The target is a Class II aldolase/adducin N-terminal domain-containing protein from leotiomyceta.

Target sequence: MSRPANAAGFQIHGVLHKLYPHVNAACHTHSKYGKAWSTFAKPLDMINQDVTMFHNEAQAVYPEFGGVVLEEEESHRLGNSLGPNGKLLILRNHGLLTVGQTVDEAAYLFTLAEKSCEIQLQVDAAAAGGLEKKIIEPDAAAYTFKMTSDPEALYHEFQPDYEAELELSNGGFLR

Starting binder sequence: MLPIYVWANGKTYEFTVDDDGDASVTVLDDESDEPEPLIVVLRIDDYRVAFRLDPDGEVQVRIR

Predicted starting complex, target first:
Amino acid sequence: MSRPANAAGFQIHGVLHKLYPHVNAACHTHSKYGKAWSTFAKPLDMINQDVTMFHNEAQAVYPEFGGVVLEEEESHRLGNSLGPNGKLLILRNHGLLTVGQTVDEAAYLFTLAEKSCEIQLQVDAAAAGGLEKKIIEPDAAAYTFKMTSDPEALYHEFQPDYEAELELSNGGFLR
Amino acid sequence: MLPIYVWANGKTYEFTVDDDGDASVTVLDDESDEPEPLIVVLRIDDYRVAFRLDPDGEVQVRIR
């Protein structure tokens, strides 16, 4: 199978869905800030309300770098690292992977994770320069996560962008 | 950040955008599932990128 180094799509998708039947979609790219943050092999800090979407078990780190080809066994290790409640997997030295019950969810989470990496990097740079970084307390982060991760709340977050795109296309999004 | 890989409905889609802002989509997997409309919207940097697969198998890309 001749695929790009980050294209373990058929194997990772099948493995993720088999491990976690609620996962029906995934998004991955070598986005600028996700790639940069991935070099630290660390979860994102709870530094603002948006990133609390990835609180606790909602994010994970895959701490290995397997080179240019992903095999079935590595796909299982990726799936196990993500966990049953995972939404974001930080792939060391590689980038970000998000999952969802729908492609809309996976794409939304990817957008959110990429922006969160950008902000995290900027905050950490300022902290290295002497500014004090305040992390959201675990109980406040857990509460914020519960209130924002509810499926009905997420549905409302998707609808403005989706409906705006349909309206601007006038159903003629096709060519 | 390119390519963007999306895994959905048993298919792998590879989305690309060149330096001129022209976008394209390649279906990497050859599955015989019926095509279904697929709209993916990503907001990265200052761009909103939307991808759509129509029922006849045509792929449309829009960048704003």

All structures and outcomes here were computed, and none has been checked by experiment.

## Candidate 1

The starting binder, the first working design, received Leu2 to Gln and Ala50 to Val. Leu2 had grazed target Thr29, and Ala50 had rested on target Glu165. In the prediction, the pair made the binder about as sticky as before, and neither was kept. Gln2 met target His30 and Val50 stayed on Glu165, but binder Met1 lost its hydrogen bond to Thr29, perhaps offsetting any gain.

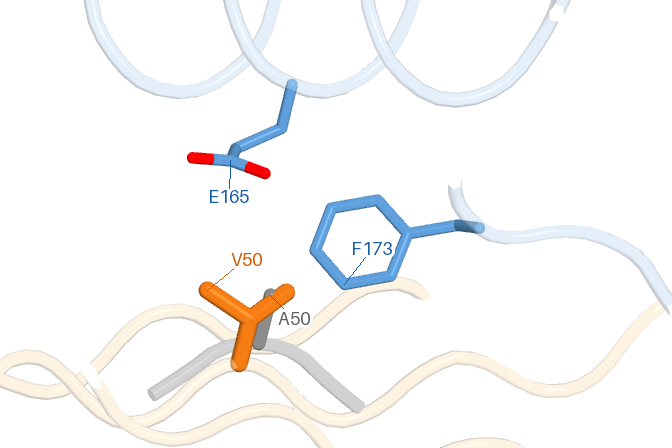
Ala50 to Val near target Glu165 and Phe173, with the old side chain gray, the new one orange and target residues blue. Each close-up shows one of several predicted models, with close polar atoms joined by dashes; the text goes by what most predictions agree on, which may be fewer bonds.

## Candidate 2

Glu14 to Pro altered a strand residue without steady target contact, and Leu38 to Gly removed a side chain lying on target Val103. What they produced was much weaker predicted binding, and both were dropped. No reliable placement emerged. Proline and glycine both tend to destabilize strands, so the fold may have suffered.

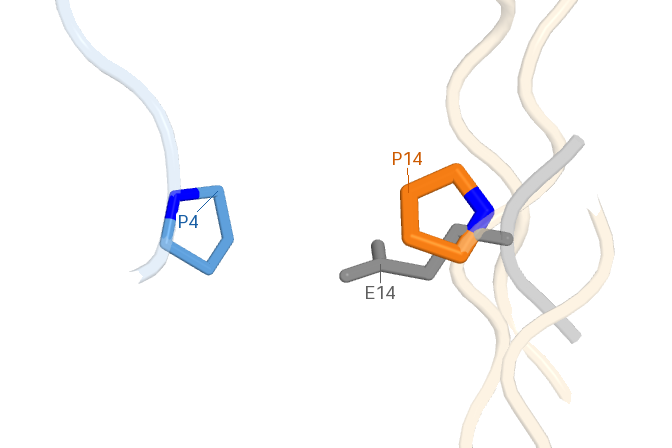
Glu14 to Pro near target Pro4, with the variant laid onto the earlier pose.

## Candidate 3

Thr12 to Asp and Leu42 to Asp put acids where the binder had brushed target Gly9 and Phe10 and packed against target Ala107, respectively. With these, predicted binding weakened sharply, so the working design stood. The pose was uncertain, plausibly because burying charge against nonpolar surfaces is costly.

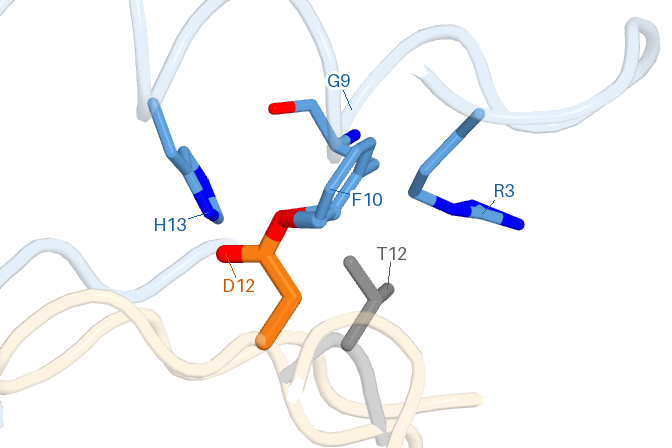
Thr12 to Asp beside target Gly9, Phe10 and His13.

## Candidate 4

Trp7 to Asn came with Ala50 to Val and Glu58 to Asp. Trp7 had packed on target His13 and Ala26, pairing backbones with the latter. Ala50 had touched target Glu165, while Glu58 had no steady partner. These changes were expected to lower affinity and were discarded. No dependable pose remained. Val50 had been tolerated earlier, making the lost indole ring the likelier cause.

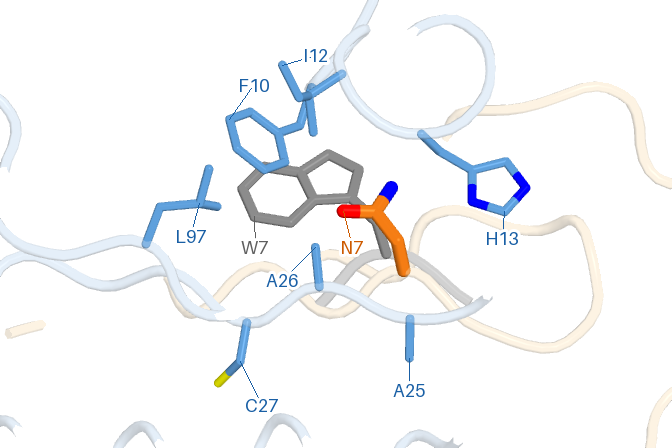
Trp7 to Asn among target Ile12, His13 and Ala26.

## Candidate 5

This candidate combined Trp7 to Thr, Arg52 to Phe and Gln60 to Arg. Trp7 had lain on target His13 and Ala26, Arg52 on target Phe173, and Gln60 at that ring's fringe. As modelled, the set rendered the binder less sticky, and it was dropped. Its placement was unresolved. Threonine suits strands but probably could not fill tryptophan's space.

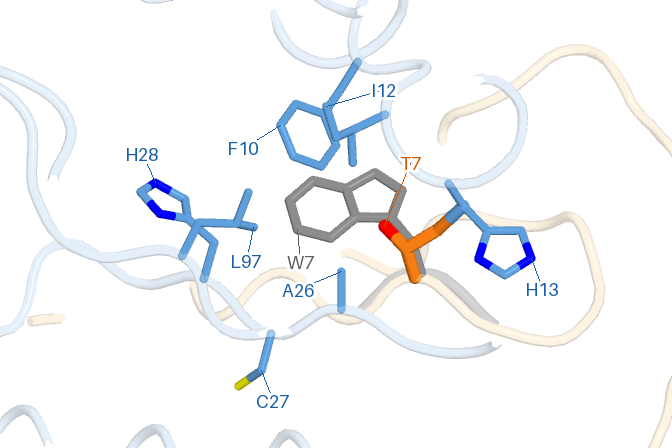
Trp7 to Thr near target His13, Ala26 and Leu97.

## Candidate 6

The changes were Tyr5 to Phe, Trp7 to Arg, Ala50 to Asn and Glu58 to Lys. Tyr5 had hydrogen-bonded to target Asn6 and, like Trp7, paired with the target strand carrying Ala26 and His28. Ala50 had met target Glu165, and Glu58 nothing consistently. The result was far weaker predicted binding, and nothing was retained. No credible pose formed, possibly because both aromatic anchors had been altered.

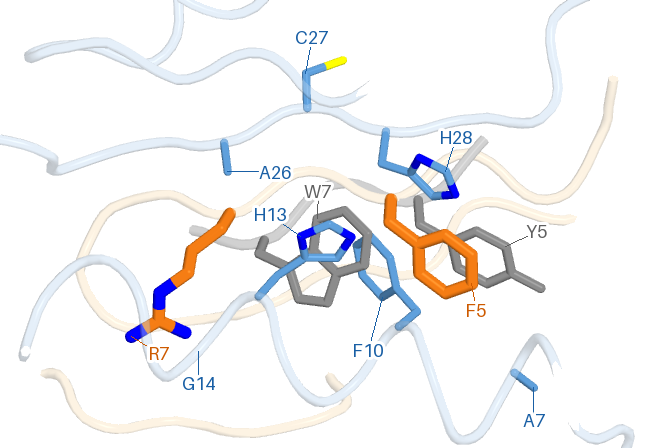
Trp7 to Arg and Tyr5 to Phe near target His13, Ala26 and His28.

## Candidate 7

Pro3 to Thr replaced a loop residue whose backbone had hydrogen-bonded to target Thr29. Asp22 to Asn and Val49 to Ile involved no steady contacts. With these, predicted binding held roughly steady, and the working design stayed. Thr3 only skimmed target His28, and binder Arg64 lost its salt bridge to target Glu165, suggesting that both lost bonds were dispensable.

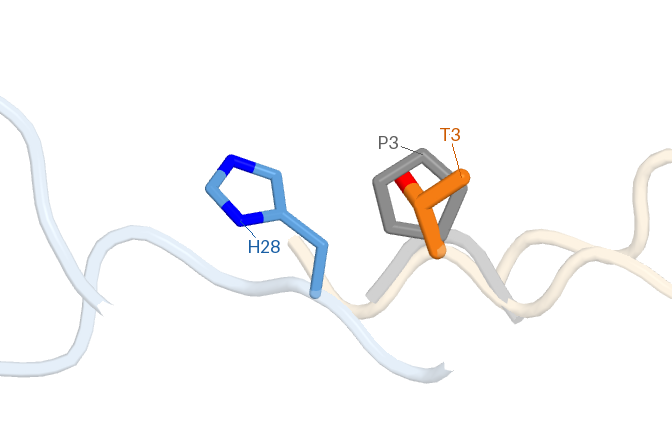
Pro3 to Thr near target His28, with the old binder laid onto the new pose.

## Candidate 8

Met1 to Asn and Leu42 to Ala accompanied Glu14 to Ser and Phe51 to Tyr. Met1 had touched target Thr29 and Ser31, Leu42 had packed on target Ala107, and the others lacked regular partners. The set was expected to lower affinity greatly and was rejected. The binder had no settled position. Shortening Leu42 may have left a gap against the target helix.

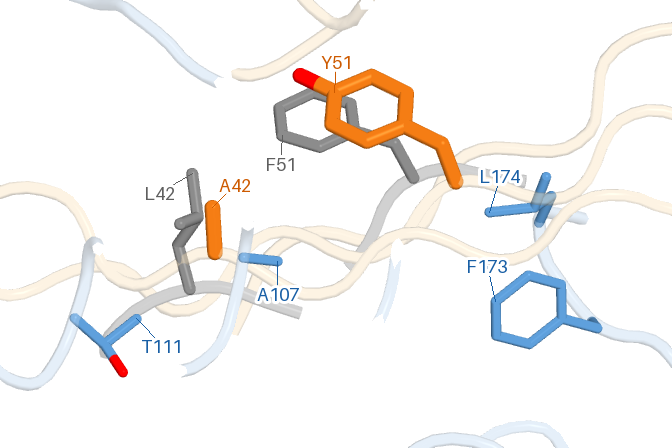
Leu42 to Ala and Phe51 to Tyr, with target Ala107, Thr111 and Phe173.

## Candidate 9

Leu38 to Ile, Asp54 to Arg and Arg64 to Lys came together. Leu38 had touched target Val103, Asp54 had no steady contact, and Arg64 had salt-bridged target Glu165 and packed on Leu168. They left the binder's computed stickiness about the same and were not kept. Ile38 preserved the hydrophobic contact. Lys64 lost the bridge, perhaps offset by a new hydrogen bond from binder Arg62 to the backbone of target Gly172.

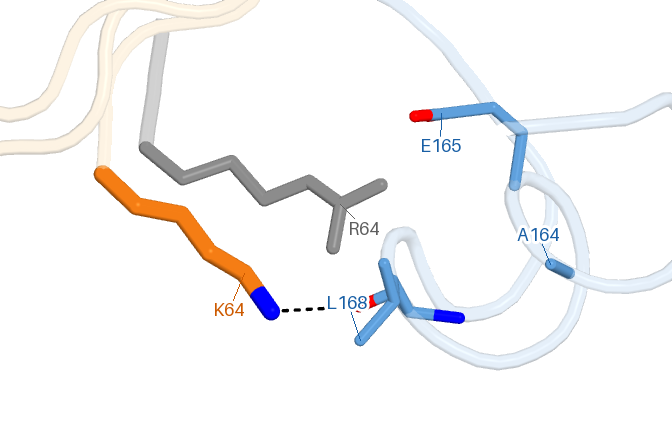
Arg64 to Lys near target Glu165 and Leu168.

## Candidate 10

The changes were Thr12 to Phe, Leu28 to Ile, Ile39 to Leu and Arg52 to Glu. Thr12 had grazed target Gly9 and Phe10, and Leu28 target Arg3 and Ala7. Ile39 had packed on target Tyr162, and Arg52 on Phe173. What they produced was much tighter predicted binding, and this became the working design.

Phe12 covered target Gly9, Phe10 and His13, while Ile28 only brushed Asn6. Leu39 extended to target Glu165 and Leu166, and Glu52 hydrogen-bonded to Ser169. Broader nonpolar burial probably helped, as glycine leaves room for a ring on a helix face, but no single change could be credited.

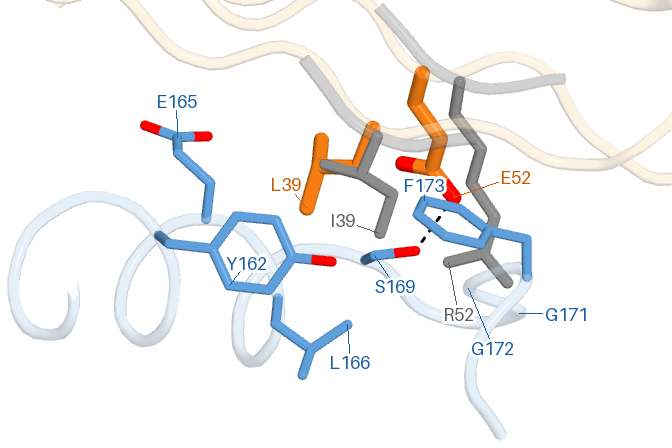
Ile39 to Leu and Arg52 to Glu near target Tyr162, Leu166 and Ser169.

## Candidate 11

Thr26 to Ser involved no steady contact, whereas Arg48 to Ser removed a side chain salt-bridged to target Asp161 and Glu165. With both, predicted binding weakened, and they were dropped. Neither serine held the target, and the pose shifted. Serine presumably lacked the reach and charge to engage that acidic patch.

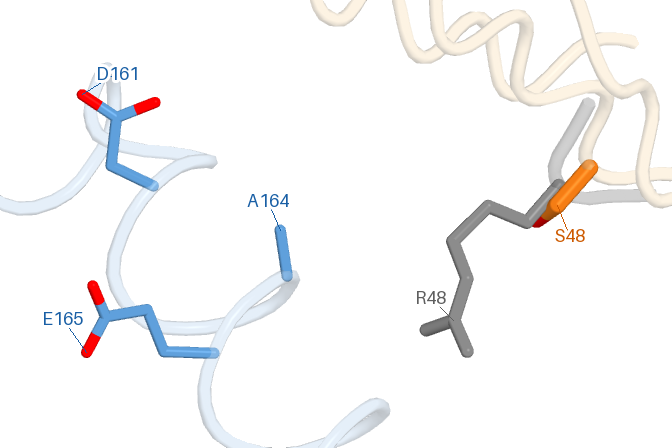
Arg48 to Ser facing target Asp161 and Glu165.

## Candidate 12

Leu38 to Ile, at target Val103, was paired with Arg43 to Glu. Arg43 had salt-bridged target Asp161 and held Thr111 through packing and a backbone hydrogen bond. The pair was expected to raise affinity, and both entered the working design. Ile38 stayed on Val103, while Glu43 kept Thr111 and formed a salt bridge with target Lys115. Since Ile38 had appeared in a neutral candidate, the new charge pairing seemed the likelier contributor.

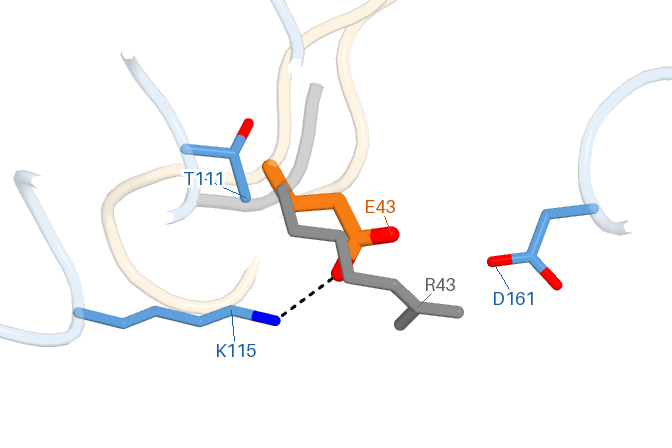
Arg43 to Glu among target Thr111, Lys115 and Asp161.

## Candidate 13

This candidate carried Ala8 to Leu, Ile44 to Lys, Ala50 to Leu and Arg62 to Lys. Ile44 had packed on target Ser31 and Phe110. Ala8 had skimmed target Asn24, Ala25 and Val103, Arg62 had grazed Phe173, and Ala50 now lacked a steady partner. In the model, these made the binder far less sticky, and all were discarded. No trustworthy pose emerged. Charge at position 44 or crowding at position 8 could have been responsible.

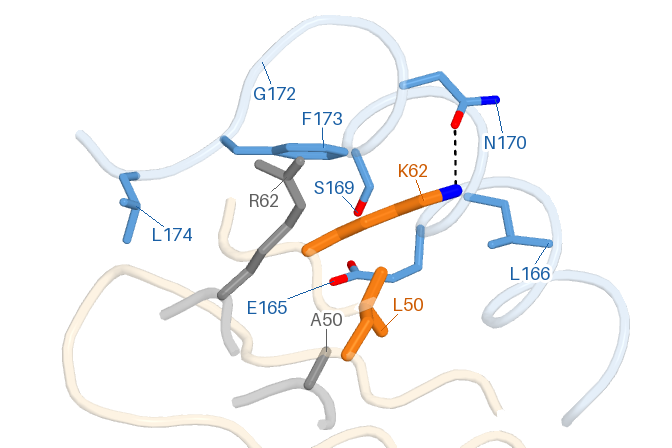
Arg62 to Lys and Ala50 to Leu near target Glu165, Leu166 and Phe173.

## Candidate 14

Met1 to Arg, Ile4 to Thr, Trp7 to Ile and Arg48 to Ser were combined. Met1 and Ile4 had lain by target Thr29, Trp7 against His13, His17 and the neighboring strand, and Arg48 had bridged to Glu165. They produced much weaker predicted binding and were not adopted. The placement was unreliable. Isoleucine probably could not match the ring's broad surface, though Ser48 had also featured in an earlier decline.

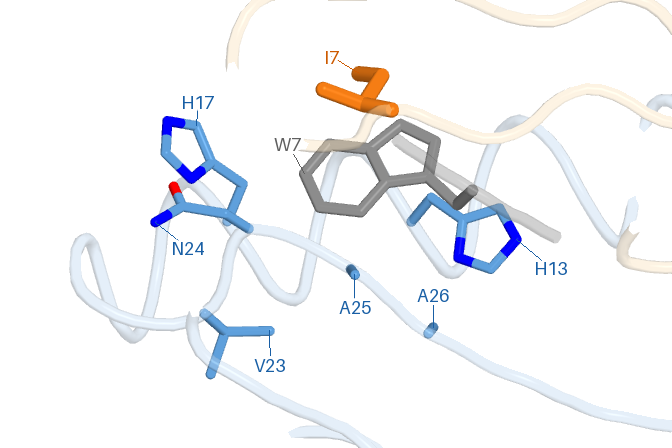
Trp7 to Ile near target His13, His17 and Ala26.

## Candidate 15

Met1 to Leu and Val41 to Ile altered light contacts, the former with target Thr29 through Ser31 and the latter with Ala107. With them, predicted binding weakened markedly, so the working design stood. Leu1 had no steady contact, Ile41 reached target Glu165, and binder Leu2 and Pro3 gained contacts. These did not explain the drop.

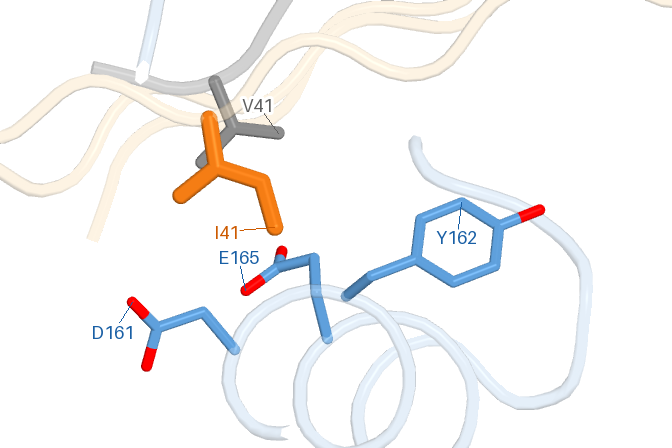
Val41 to Ile near target Asp161, Tyr162 and Glu165.

## Candidate 16

The changes were Leu39 to Val, Val41 to Ala and Gln60 to Arg. Leu39 had packed on target Tyr162, while Val41 and Gln60 had just reached target Ala107 and Leu174, respectively. The set was expected to raise affinity and was carried into the working design.

Val39 and Ala41 kept the same partners, and Arg60 had none. The pose shifted, bringing binder Val6 onto target Val103, Trp7 onto Ile12 and Ile44 onto Thr29. The smaller side chains may have let the sheet seat better.

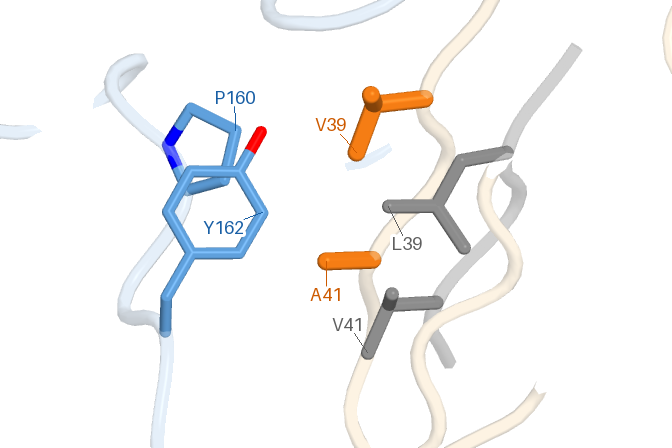
Leu39 to Val and Val41 to Ala near target Pro160 and Tyr162.

## Candidate 17

Glu43 to Arg and Arg60 to Gln restored starting residues. Glu43 had held target Thr111 and Lys115, while Arg60 had no steady contact. As computed, these rendered the binder much less sticky, and they were dropped. Arg43 retained only the backbone hydrogen bond to Thr111, and the pose moved. Losing the salt bridge and placing a positive charge near Lys115 was the likely cause.

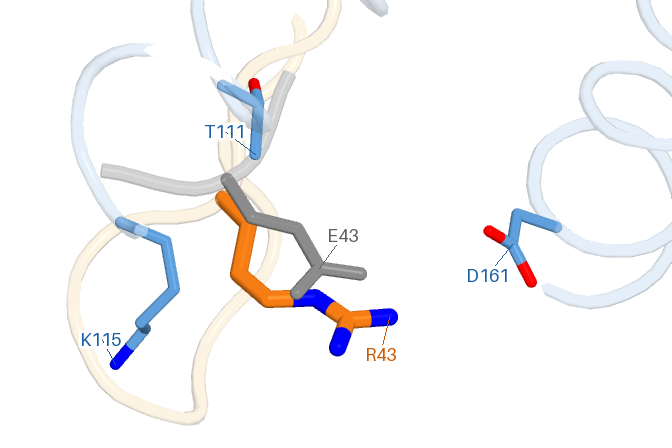
Glu43 to Arg near target Thr111, Lys115 and Asp161.

## Candidate 18

Asp30 to Tyr changed a loop residue resting on target Phe10, and Leu42 to Ile a strand residue on target Ala107. What followed was weaker predicted binding, and neither was kept. Ile42 added target Cys27 and Phe110, but Tyr30 merely brushed Arg3 and Gln11, and binder Phe12 and Ile28 lost Phe10. Uncovering that ring may have outweighed the added packing.

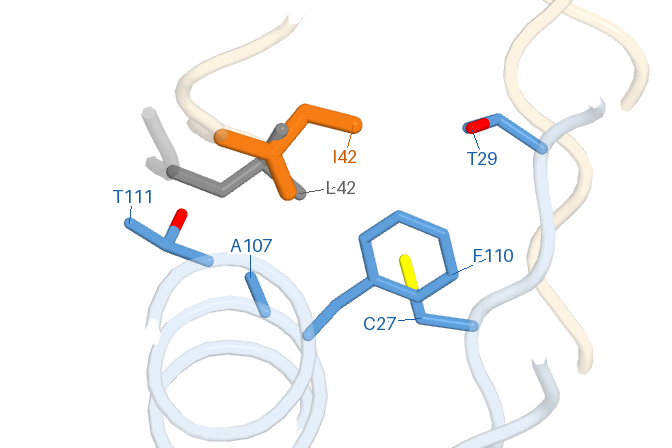
Leu42 to Ile among target Cys27, Ala107 and Phe110.

## Candidate 19

Trp7 to Val came with Tyr47 to Asn and Arg64 to Lys, both at positions without steady contacts. Trp7 had filled a pocket including target Ile12, His13, Cys27 and Leu97, and hydrogen-bonded to the Gly9 backbone. With these changes, predicted binding weakened greatly, and they were discarded. The pose shifted, and Val7 kept only its His13 contact and backbone pairing with Ala26. Strand pairing apparently could not compensate for a vacated pocket.

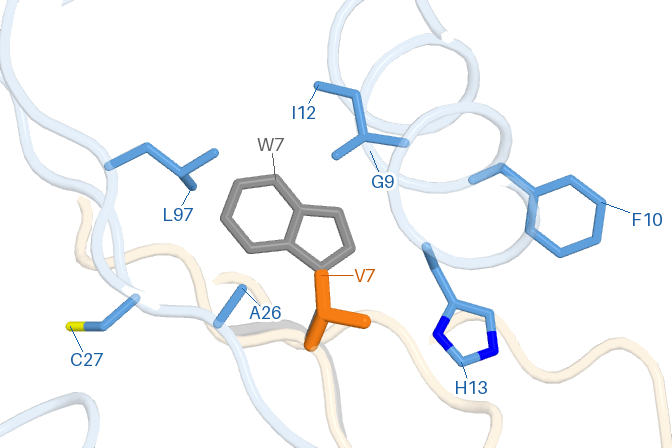
Trp7 to Val among target Gly9, Ile12, His13 and Leu97.

## What the predictions favored

Candidate 16 was the best overall, with a confidently modelled interface and much stronger predicted binding than the start.

Final binder sequence: MLPIYVWANGKFYEFTVDDDGDASVTVIDDESDEPEPIVVALEIDDYRVAFELDPDGEVRVRIR

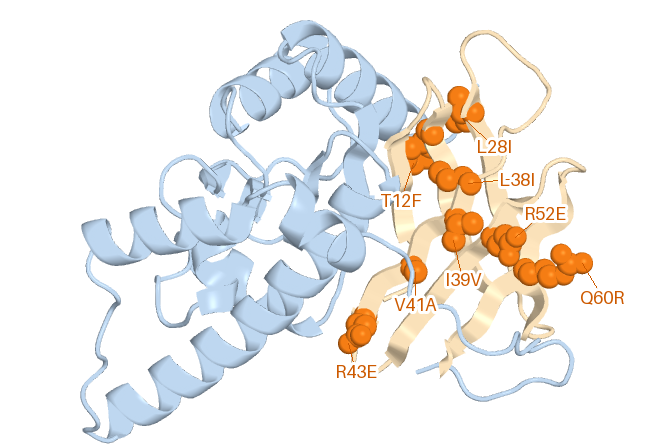
The final complex, with the target pale blue, the binder pale orange and side chains differing from the start as orange spheres.

The predictions favored a binder strand pairing with target Ala26 and His28 through Trp7 and Tyr5, with the indole filling the adjacent pocket. Every candidate replacing Trp7 fared worse, although each carried other changes. They also favored covering target Phe10 with Phe12, Ile28 and Asp30.

Along another binder strand, the preferred residues were mostly nonpolar: Ile38 and Val40 on target Val103, Val39 on Tyr162, a small Ala41, Leu42 on Ala107 and Ile44 on Phe110. The exception was Glu43, whose negative charge complemented target Lys115.

Changes to avoid, judging from these combined substitutions, were charge at positions 12, 42 or 44, shortening Leu42 or Arg48, arginine at 43, and proline or glycine within strands. Extra contacts alone did not ensure better predicted binding.